# Shaping a nanobody against a MADF domain protein

The target is a MADF domain-containing protein from the moth Arctia plantaginis, and the sequence used here may be one domain of it.

Target sequence: MNEELLISLVQKYRELYDLGDPRYHDEQRRMNIWQEIAQILNETPANCKERWKRIRDNYRRAKKLRVTKSGQAATNIKPIRFDKELSFLSPFICNEHNKI

The site is mostly helical, taking in target L5, S8, L9, K12, R29, N32, I33, E36, Q39 and I40, with N2 and Y13 in loops. The binder is a nanobody, numbered sequentially rather than by an antibody scheme.

Starting binder: QVQLVESGGGLVQPGGSLRLSCVASGFTFSDYLANWFRQAPGKEREFVAGVFSDGGRTYYADSVKGRFTVSRDDAKNTVYLQMNSLKPEDTGVYYCKRTDLNLLRSLWGQGTQVTVSS

This is the structural model for those sequences.
């Protein structure tokens, strides 16, 4: 599956990652969004959602690790996979009140 | 009245080229994702190529990478699909689709037939 394209498509649908979006909890709308993404990727909605969950969770873990290891220790950690592409998640993943 | 109209399909020999057009009426592409899909007889509709609204980033199905190029001309409110090195497996009806960020309705064109045969 083209993971960079998956990330770009998710970014277009704020409902998928922004708890402040008024349609965040609209399950029918979220299903429709995943069907659109899946159609573009030539994948199933379930596979797209599962892959996105893995990408997001790995990014959240990687960012949390860098916050707890500042300064010189942080320079020894491997580059974050898709860091540039996932930067739009930063307001939503490093705060206990903004879990996605 | 909003609609999408595809044109430029036809009969072509293997190795040939075609350029498809998708003209929008009643809206502008600048606010939407534009995609090309195709459907061969007896098969499900499949994604071919698309272009993002933000600066025209493009993306392709693996089966067409390096052979097809999607582009947009905002002045003409048109999205193009340049198809080179055509193969018999590219035969089908090609549809333009507007991907709406609000997802109220999918908007599809009526399709244009592409036939690749000797």
């Amino acid at each position: 599956m083209n993971e960079e394209l998956l990330i770009s498509l998710v970014q277009k649908y704020r409902e998928l990652y922004d708890l402040g979006d008024p349609r965040y909890h609209d399950e029918q709308r979220r299903m429709n969004i995943w069907q659109e993404i899946a159609q573009i990727l030539n994948e199933t909605p379930a596979n797209c959602k599962e892959r996105w969950k893995r990408i997001r969770d790995n990014y959240r873990r990687a960012k949390k690790l860098r916050v707890t290891k500042s300064g010189q220790a942080a320079t020894n950690i491997k580059p974050i996979r898709f860091d540039k592409e996932l930067s739009f998640l930063s307001p939503f993943i490093c705060n206990e009140h903004n879990k996605i | 009245q909003v609609q999408l109209v595809e044109s430029g399909g036809g009969l072509v020999q293997p190795g040939g080229s075609l350029r498809l057009s998708c003209v929008a009426s009643g809206f502008t592409f600048s606010d939407y994702l534009a995609n090309w899909f195709r459907q061969a007889p007896g098969k499900e509709r499949e994604f071919v190529a698309g272009v993002f609204s933000d600066g025209g980033r493009t993306y392709y199905a693996d089966s067409v990478k390096g052979r097809f190029t999607v582009s947009r001309d905002d002045a003409k409110n048109t999205v193009y699909l340049q198809m080179n090195s055509l193969k018999p497996e590219d035969t089908g009806v090609y549809y333009c689709k507007r991907t709406d960020l609000n997802l109220l309705r999918s908007l599809w064109g009526q399709g244009t037939q592409v036939t690749v045969s000797s």

All structures and outcomes here are computed, and none has been checked by experiment. Each trial applies one or more substitutions to the baseline, the best design so far.

## CDR2 and the target's first helix

Would R57F be a step backward for this binder?

No, it is a predicted step forward. Binder R57 in CDR2 hydrogen-bonds to target S8, whereas phenylalanine lies against target S8 and K12. A neutral ring may suit the lysine's hydrocarbon stem better than another positive side chain does. The pose also shifts, bringing binder F52 onto target Y13 and drawing binder L103 off target Y13 and I33, so the gain need not be local. R57F joins the baseline.

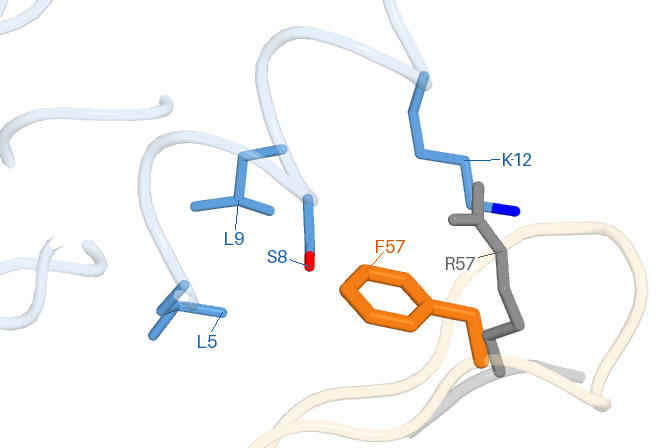
R57F near target L5, S8, L9 and K12, with the old binder laid onto the new pose, the old side chain gray, the new one orange and target residues blue. Here and below, any dashes link polar atoms that lie close in one sampled model; the description keeps to bonds found in a majority of the models.

## CDR3 beside target R29 and I33

Compared with the baseline, does the L103P version bind better?

No, predicted binding declines sharply. Binder L103 only grazes target R29. Proline reaches target N32 and I33, but binder F52 leaves target Y13, and polar links to target K12 and E36 break. Proline's constrained backbone may reshape CDR3 at the expense of the wider interface.

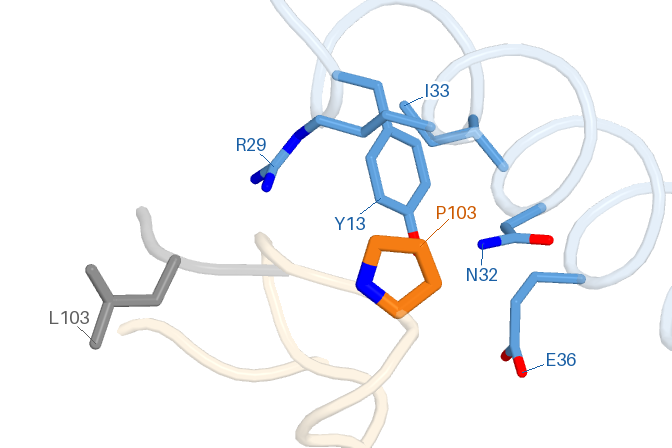
L103P near target Y13, R29, N32, I33 and E36, with the old binder overlaid on the new pose.

Suppose L103A were present. Would the nanobody become a poorer binder?

No, it is predicted to be about as good as before. Alanine, like leucine, only brushes target R29, and contacts elsewhere are both gained and lost. The leucine's bulk appears dispensable in this pose. The baseline stays.

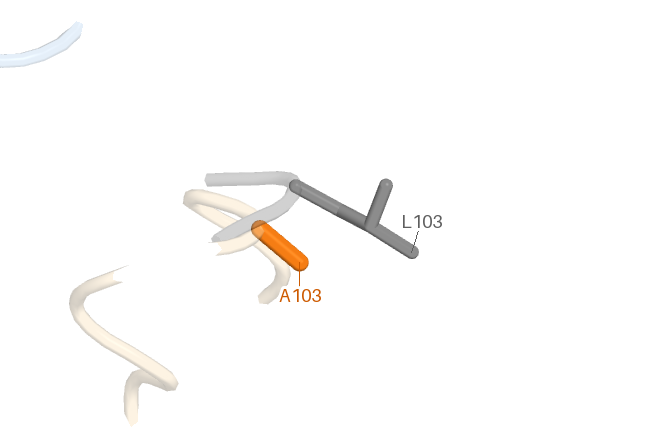
L103A, with no target residue close enough to draw.

Would L103H together with L104F be a step backward?

No, the pair is a computed step forward. Binder H103 gives up leucine's faint touch on target R29 and finds no lasting partner. Binder F104 keeps leucine's contacts with target R29, N32 and I33 and extends to Y13 and E36. The broader ring plausibly covers this patch better, although the trial cannot divide the credit. Both substitutions join R57F in the baseline.

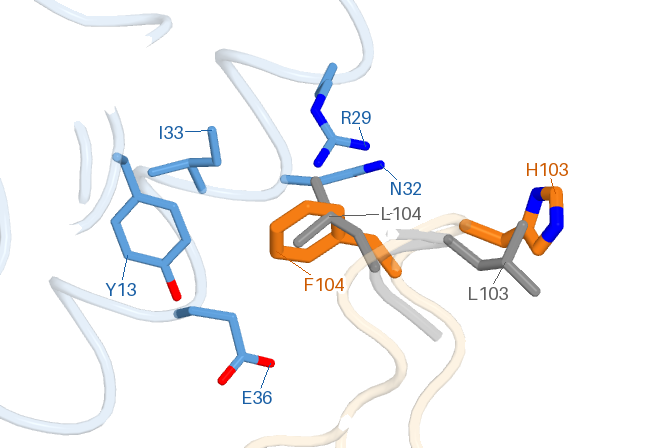
L103H and L104F with target Y13, R29, N32, I33 and E36.

## CDR2 at target K12 and Y13

Does F52L improve on the baseline's binding?

No, modelled binding falls steeply. Binder F52 rests on target K12 and Y13, while leucine reaches only K12. The salt bridge from binder D54 to target K12 also goes, as does the contact of binder F104 with target E36. An aromatic ring may be needed to span the lysine and tyrosine together.

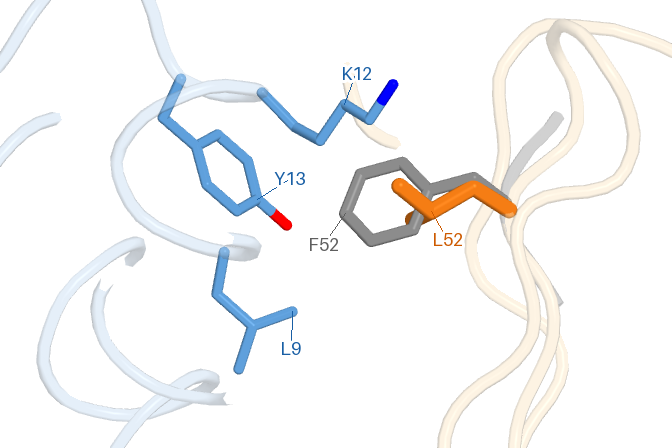
F52L beside target L9, K12 and Y13.

Suppose the binder carried F52R. Would it bind more poorly?

Yes, far more poorly in the prediction. Arginine trades the ring's packing on target K12 and Y13 for a salt bridge to target E15, and sits near the positive target residues R23 and R29. The pose moves, and binder D54 and F57 lose contacts. Lost packing and charge repulsion probably outweigh the new ion pair, and F52 stays.

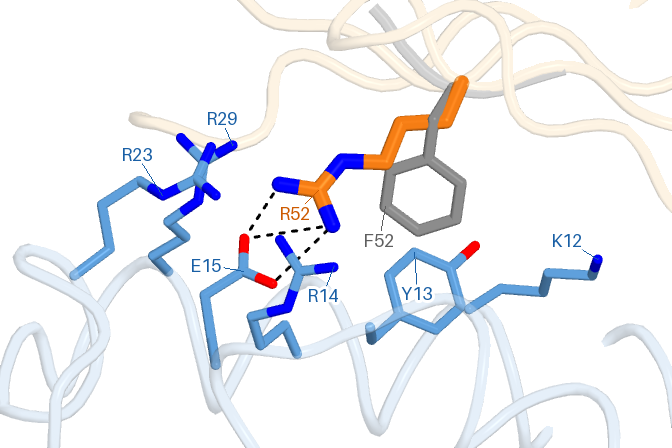
F52R near target K12, Y13, E15, R23 and R29, with the old binder overlaid on the new pose.

## The helical face around target E36 and I40

Would Y59F with F104L set this binder back?

Yes, predicted binding worsens. Binder position 59 in CDR2 touches target L5, L9 and I40 with or without its hydroxyl. Leucine at binder position 104 keeps target R29, N32 and I33 but gives up Y13 and E36, and binder N35 leaves target I40. The reduced coverage at 104 is the likelier cause, though neither substitution is tested alone.

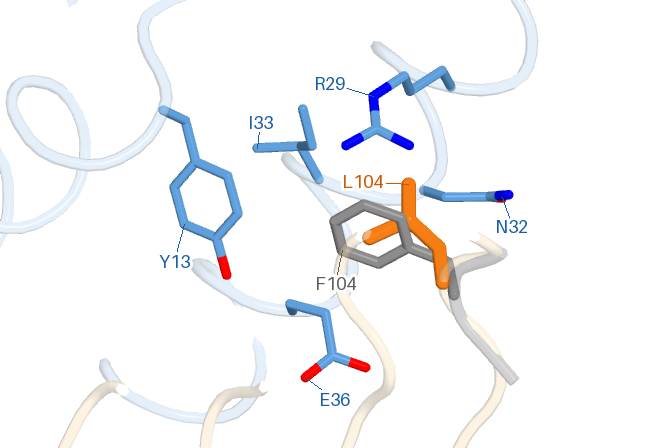
F104L against target Y13, R29, N32, I33 and E36.

Is binding better than the baseline's in the T99R version?

No, it is predicted to be much weaker. Binder T99 in CDR3 both nestles against target E36 and hydrogen-bonds to it. Arginine still touches E36 but bonds to target N32 and Q35 instead. Binder L101 loses its backbone bond to target R29, and binder F104 comes off target Y13 and N32, suggesting that the long side chain displaces the loop.

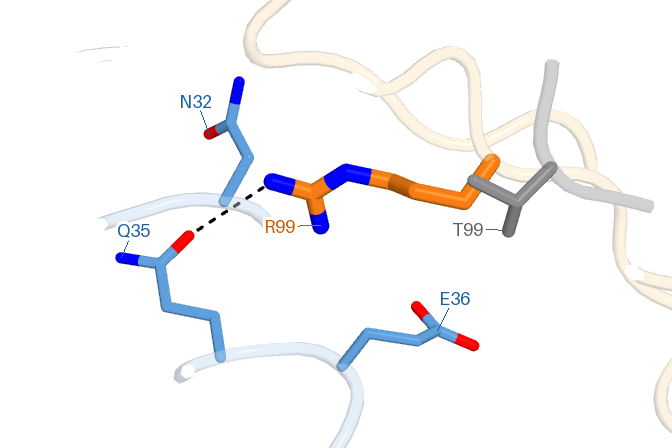
T99R beside target N32, Q35 and E36.

Suppose Y59F and L101M were both present. Would binding suffer?

No, it is modelled as about equal, and neither is kept. Binder F59 retains target L5, L9 and I40, while binder M101 preserves leucine's contact with target Y13 and backbone bond to target R29. Binder N35 leaves target I40 and binder D54 loses its salt bridge, without evident cost. This tolerance of Y59F points further toward F104L as the source of the earlier decline.

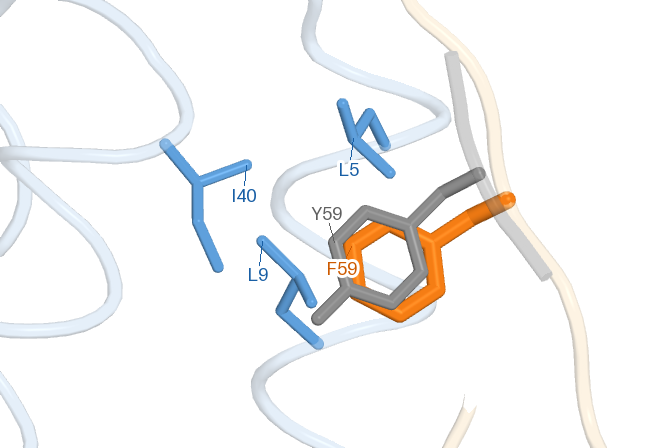
Y59F against target L5, L9 and I40.

Would N35K combined with T99R be a step backward?

Yes, a large predicted one. In the baseline, binder N35 in CDR1 touches target I40 and binder T99 bonds to target E36. The variant cannot be placed reliably on the target, so its contacts offer no explanation. T99R is already very costly alone, which leaves the effect of N35K unknown.

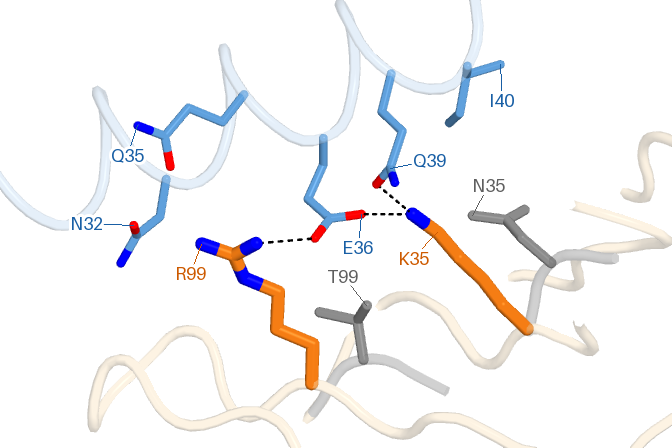
N35K and T99R with target N32, Q35, E36, Q39 and I40.

## Between target Y13 and E36

Against the baseline, does F52T with T99G improve binding?

No, computed binding declines. Binder T52 has no stable contact where the ring covers target K12 and Y13, and binder G99 loses the hydrogen bond and scarcely meets target E36. The backbone bond of binder L101 switches from target R29 to N32. Either truncation could be responsible, and the contacts do not explain why the pair costs less than F52L alone.

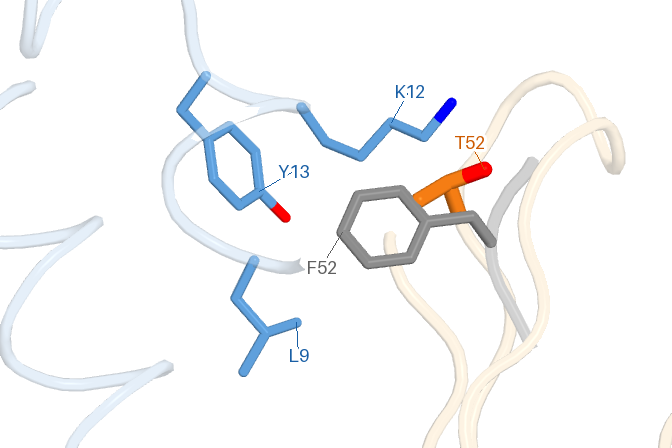
F52T near target L9, K12 and Y13.

Suppose the binder had T99W and F104M. Would it be a poorer binder?

Yes, a much poorer one by prediction. Binder W99 stays against target E36 but moves its hydrogen bond to target Y13, which it also touches. Binder M104 keeps only target R29 and I33 from the phenylalanine's patch, and binder F52 loses target Y13. Tryptophan may crowd its neighbors off that tyrosine, but its effect cannot be separated from losing the ring at 104.

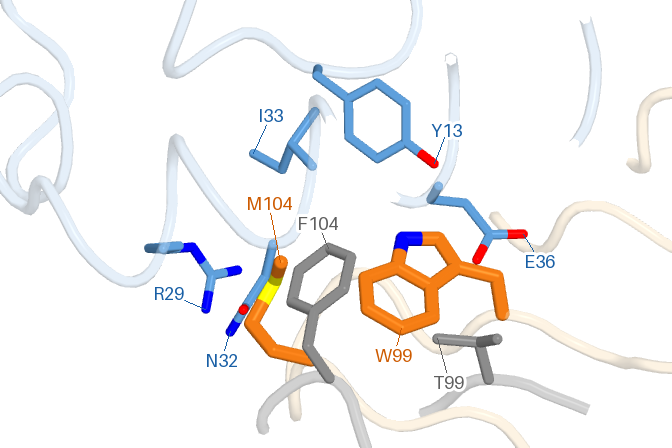
T99W and F104M with target Y13, R29, N32, I33 and E36.

Would F52V plus T99H move this binder backward?

Yes, predicted binding worsens greatly. The pair removes both the binder ring that rests on target K12 and Y13 and the threonine that bonds to target E36. No trustworthy arrangement of the complex emerges, so what the new side chains do is uncertain.

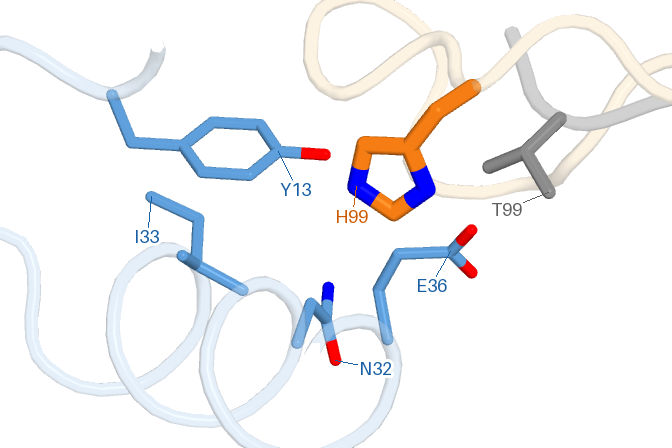
T99H near target Y13, N32, I33 and E36.

Does T99H alone bind better than the baseline?

No, modelled binding declines. Histidine remains against target E36 without threonine's hydrogen bond, and binder L101 and N102 lose their backbone bonds to target R29. New contacts from binder L33 and N35 apparently do not compensate. The loss is milder than in the previous trial, which suggests that F52V adds harm there.

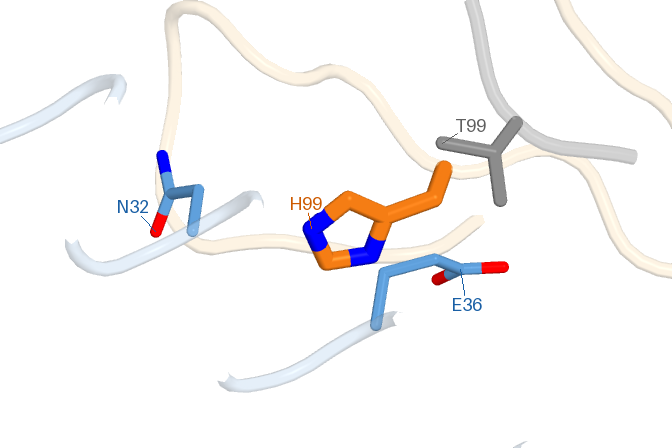
T99H beside target N32 and E36.

Suppose N35R and F104I were present. Would the nanobody bind less well?

Yes, it is expected to bind far less well. Binder R35 keeps the contact with target I40 and adds a salt bridge to target E36 and a hydrogen bond to target Y13. Binder I104, however, only skims target Q28 and N32 in place of the ring's broad packing, and CDR3 loses its backbone bonds to target R29. Either substitution may contribute.

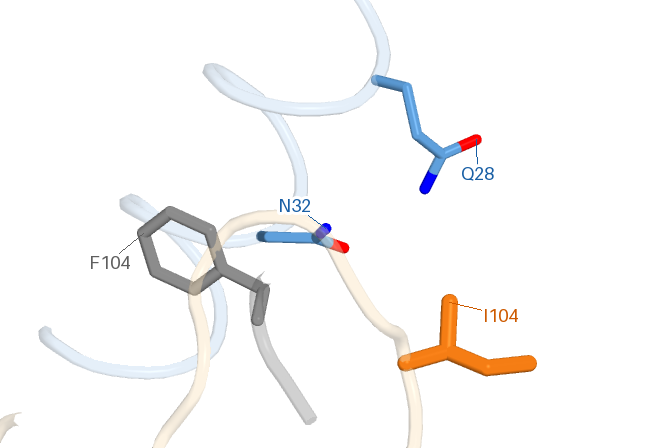
F104I near target Q28 and N32, with the old binder overlaid on the new pose.

Would T99K be a step backward?

Yes, computed binding drops sharply. Despite its opposite charge, binder K99 merely lies against target E36, with no salt bridge to replace threonine's hydrogen bond. Binder F104 loses target Y13 and R29, and binder N102 loses its backbone bond to R29. As with arginine, fit seems to matter more here than charge, and T99 stays.

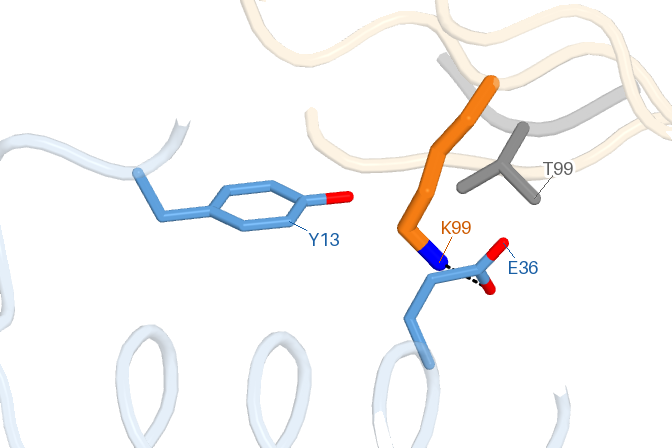
T99K with target Y13 and E36.

## CDR1 and CDR2 around target I40

Compared with the baseline, does N35R alone improve binding?

No, predicted binding is far weaker. Like asparagine, binder R35 touches target I40, and it adds a salt bridge to target E36 with no contact lost elsewhere. The contacts do not explain the result. One possibility is the cost of burying a bulky cation where binder K97 already pairs with that glutamate.

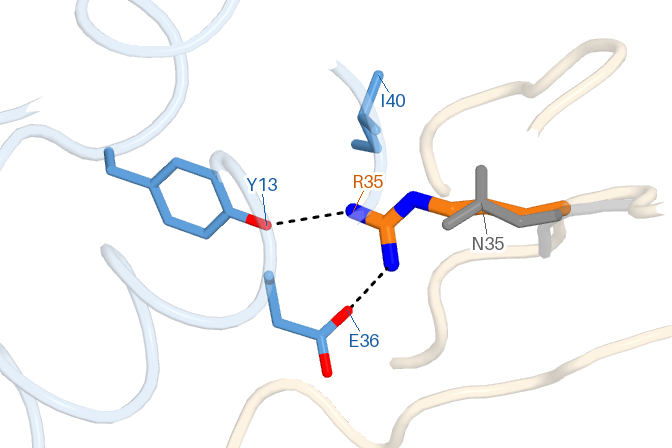
N35R with target Y13, E36 and I40.

Suppose Y59M were present. Would this make a poorer binder?

Yes, a poorer one in the prediction. Binder Y59 covers target L5, L9 and I40, whereas methionine reaches only the leucines. Binder N35 also leaves target I40. Since phenylalanine preserves the tyrosine's contacts, a flat ring seems better able to bridge this hydrophobic patch than a flexible chain.

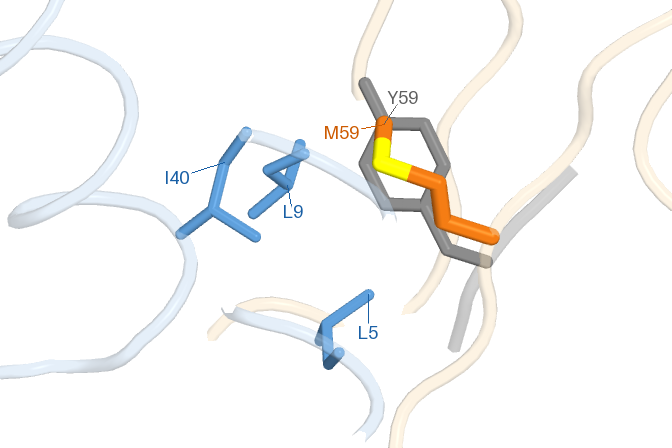
Y59M near target L5, L9 and I40.

## CDR3 at target Y13 and R29

Would L101I be a step backward for this binder?

No, the prediction is more like standing still. Binder I101 loses leucine's contact with target Y13 but keeps the backbone hydrogen bond to target R29. Together with the methionine variant, this suggests that the exact hydrophobic side chain matters little here. The baseline is unchanged.

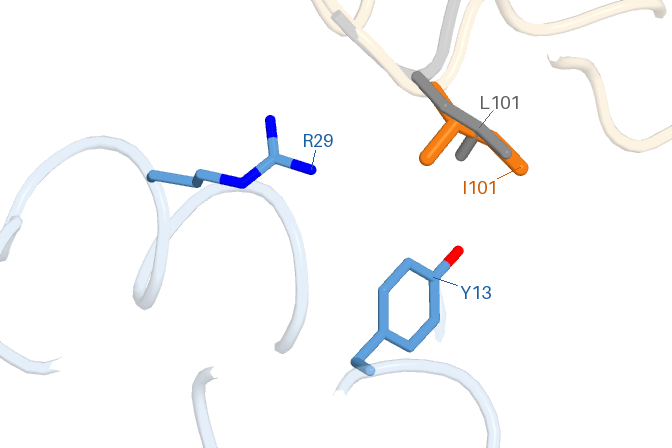
L101I beside target Y13 and R29.

## The whole interface

The best design carries R57F, L103H and L104F. It is predicted to bind far better than the starting nanobody, with moderate confidence in the modelled interface.

Final binder: QVQLVESGGGLVQPGGSLRLSCVASGFTFSDYLANWFRQAPGKEREFVAGVFSDGGFTYYADSVKGRFTVSRDDAKNTVYLQMNSLKPEDTGVYYCKRTDLNHFRSLWGQGTQVTVSS

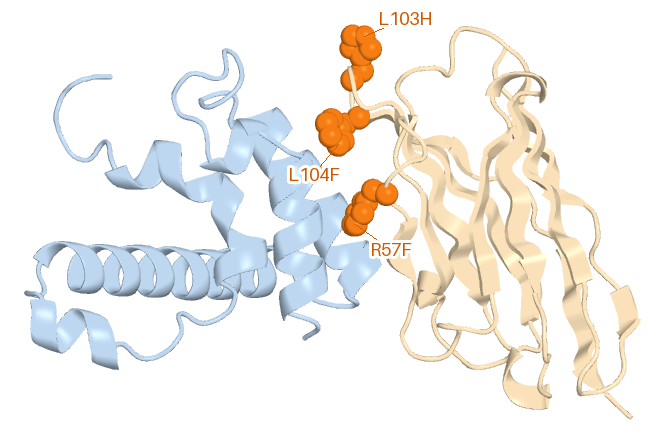
The final complex, with the target pale blue, the binder pale orange and the side chains changed by R57F, L103H and L104F as orange spheres.

The predictions favor aromatic rings spread across this helical face. Binder F52 spans target K12 and Y13, binder F57 covers target S8 and K12, and binder Y59 bridges target L5, L9 and I40, where phenylalanine also appears acceptable. Binder F104 covers target Y13, R29, N32, I33 and E36, though its support comes only from paired substitutions.

At target E36, the predictions favor a small hydrogen-bonding threonine at binder position 99, alongside the salt bridge from binder K97 and the hydrogen bond from binder S106. The backbone bonds of binder L101 and N102 hold target R29, while framework F37 and F47 rest on target Q39 and I40. Binder position 101 tolerates other hydrophobic side chains, and 103 accepts alanine or histidine.

The substitutions to avoid in the binder, on these predictions, are proline at 103, loss of the ring at 52, 59 or 104, bulky residues at 99 and arginine at 35. Long positive side chains at 35 or 99 fare poorly in the models even with the target's glutamate within reach.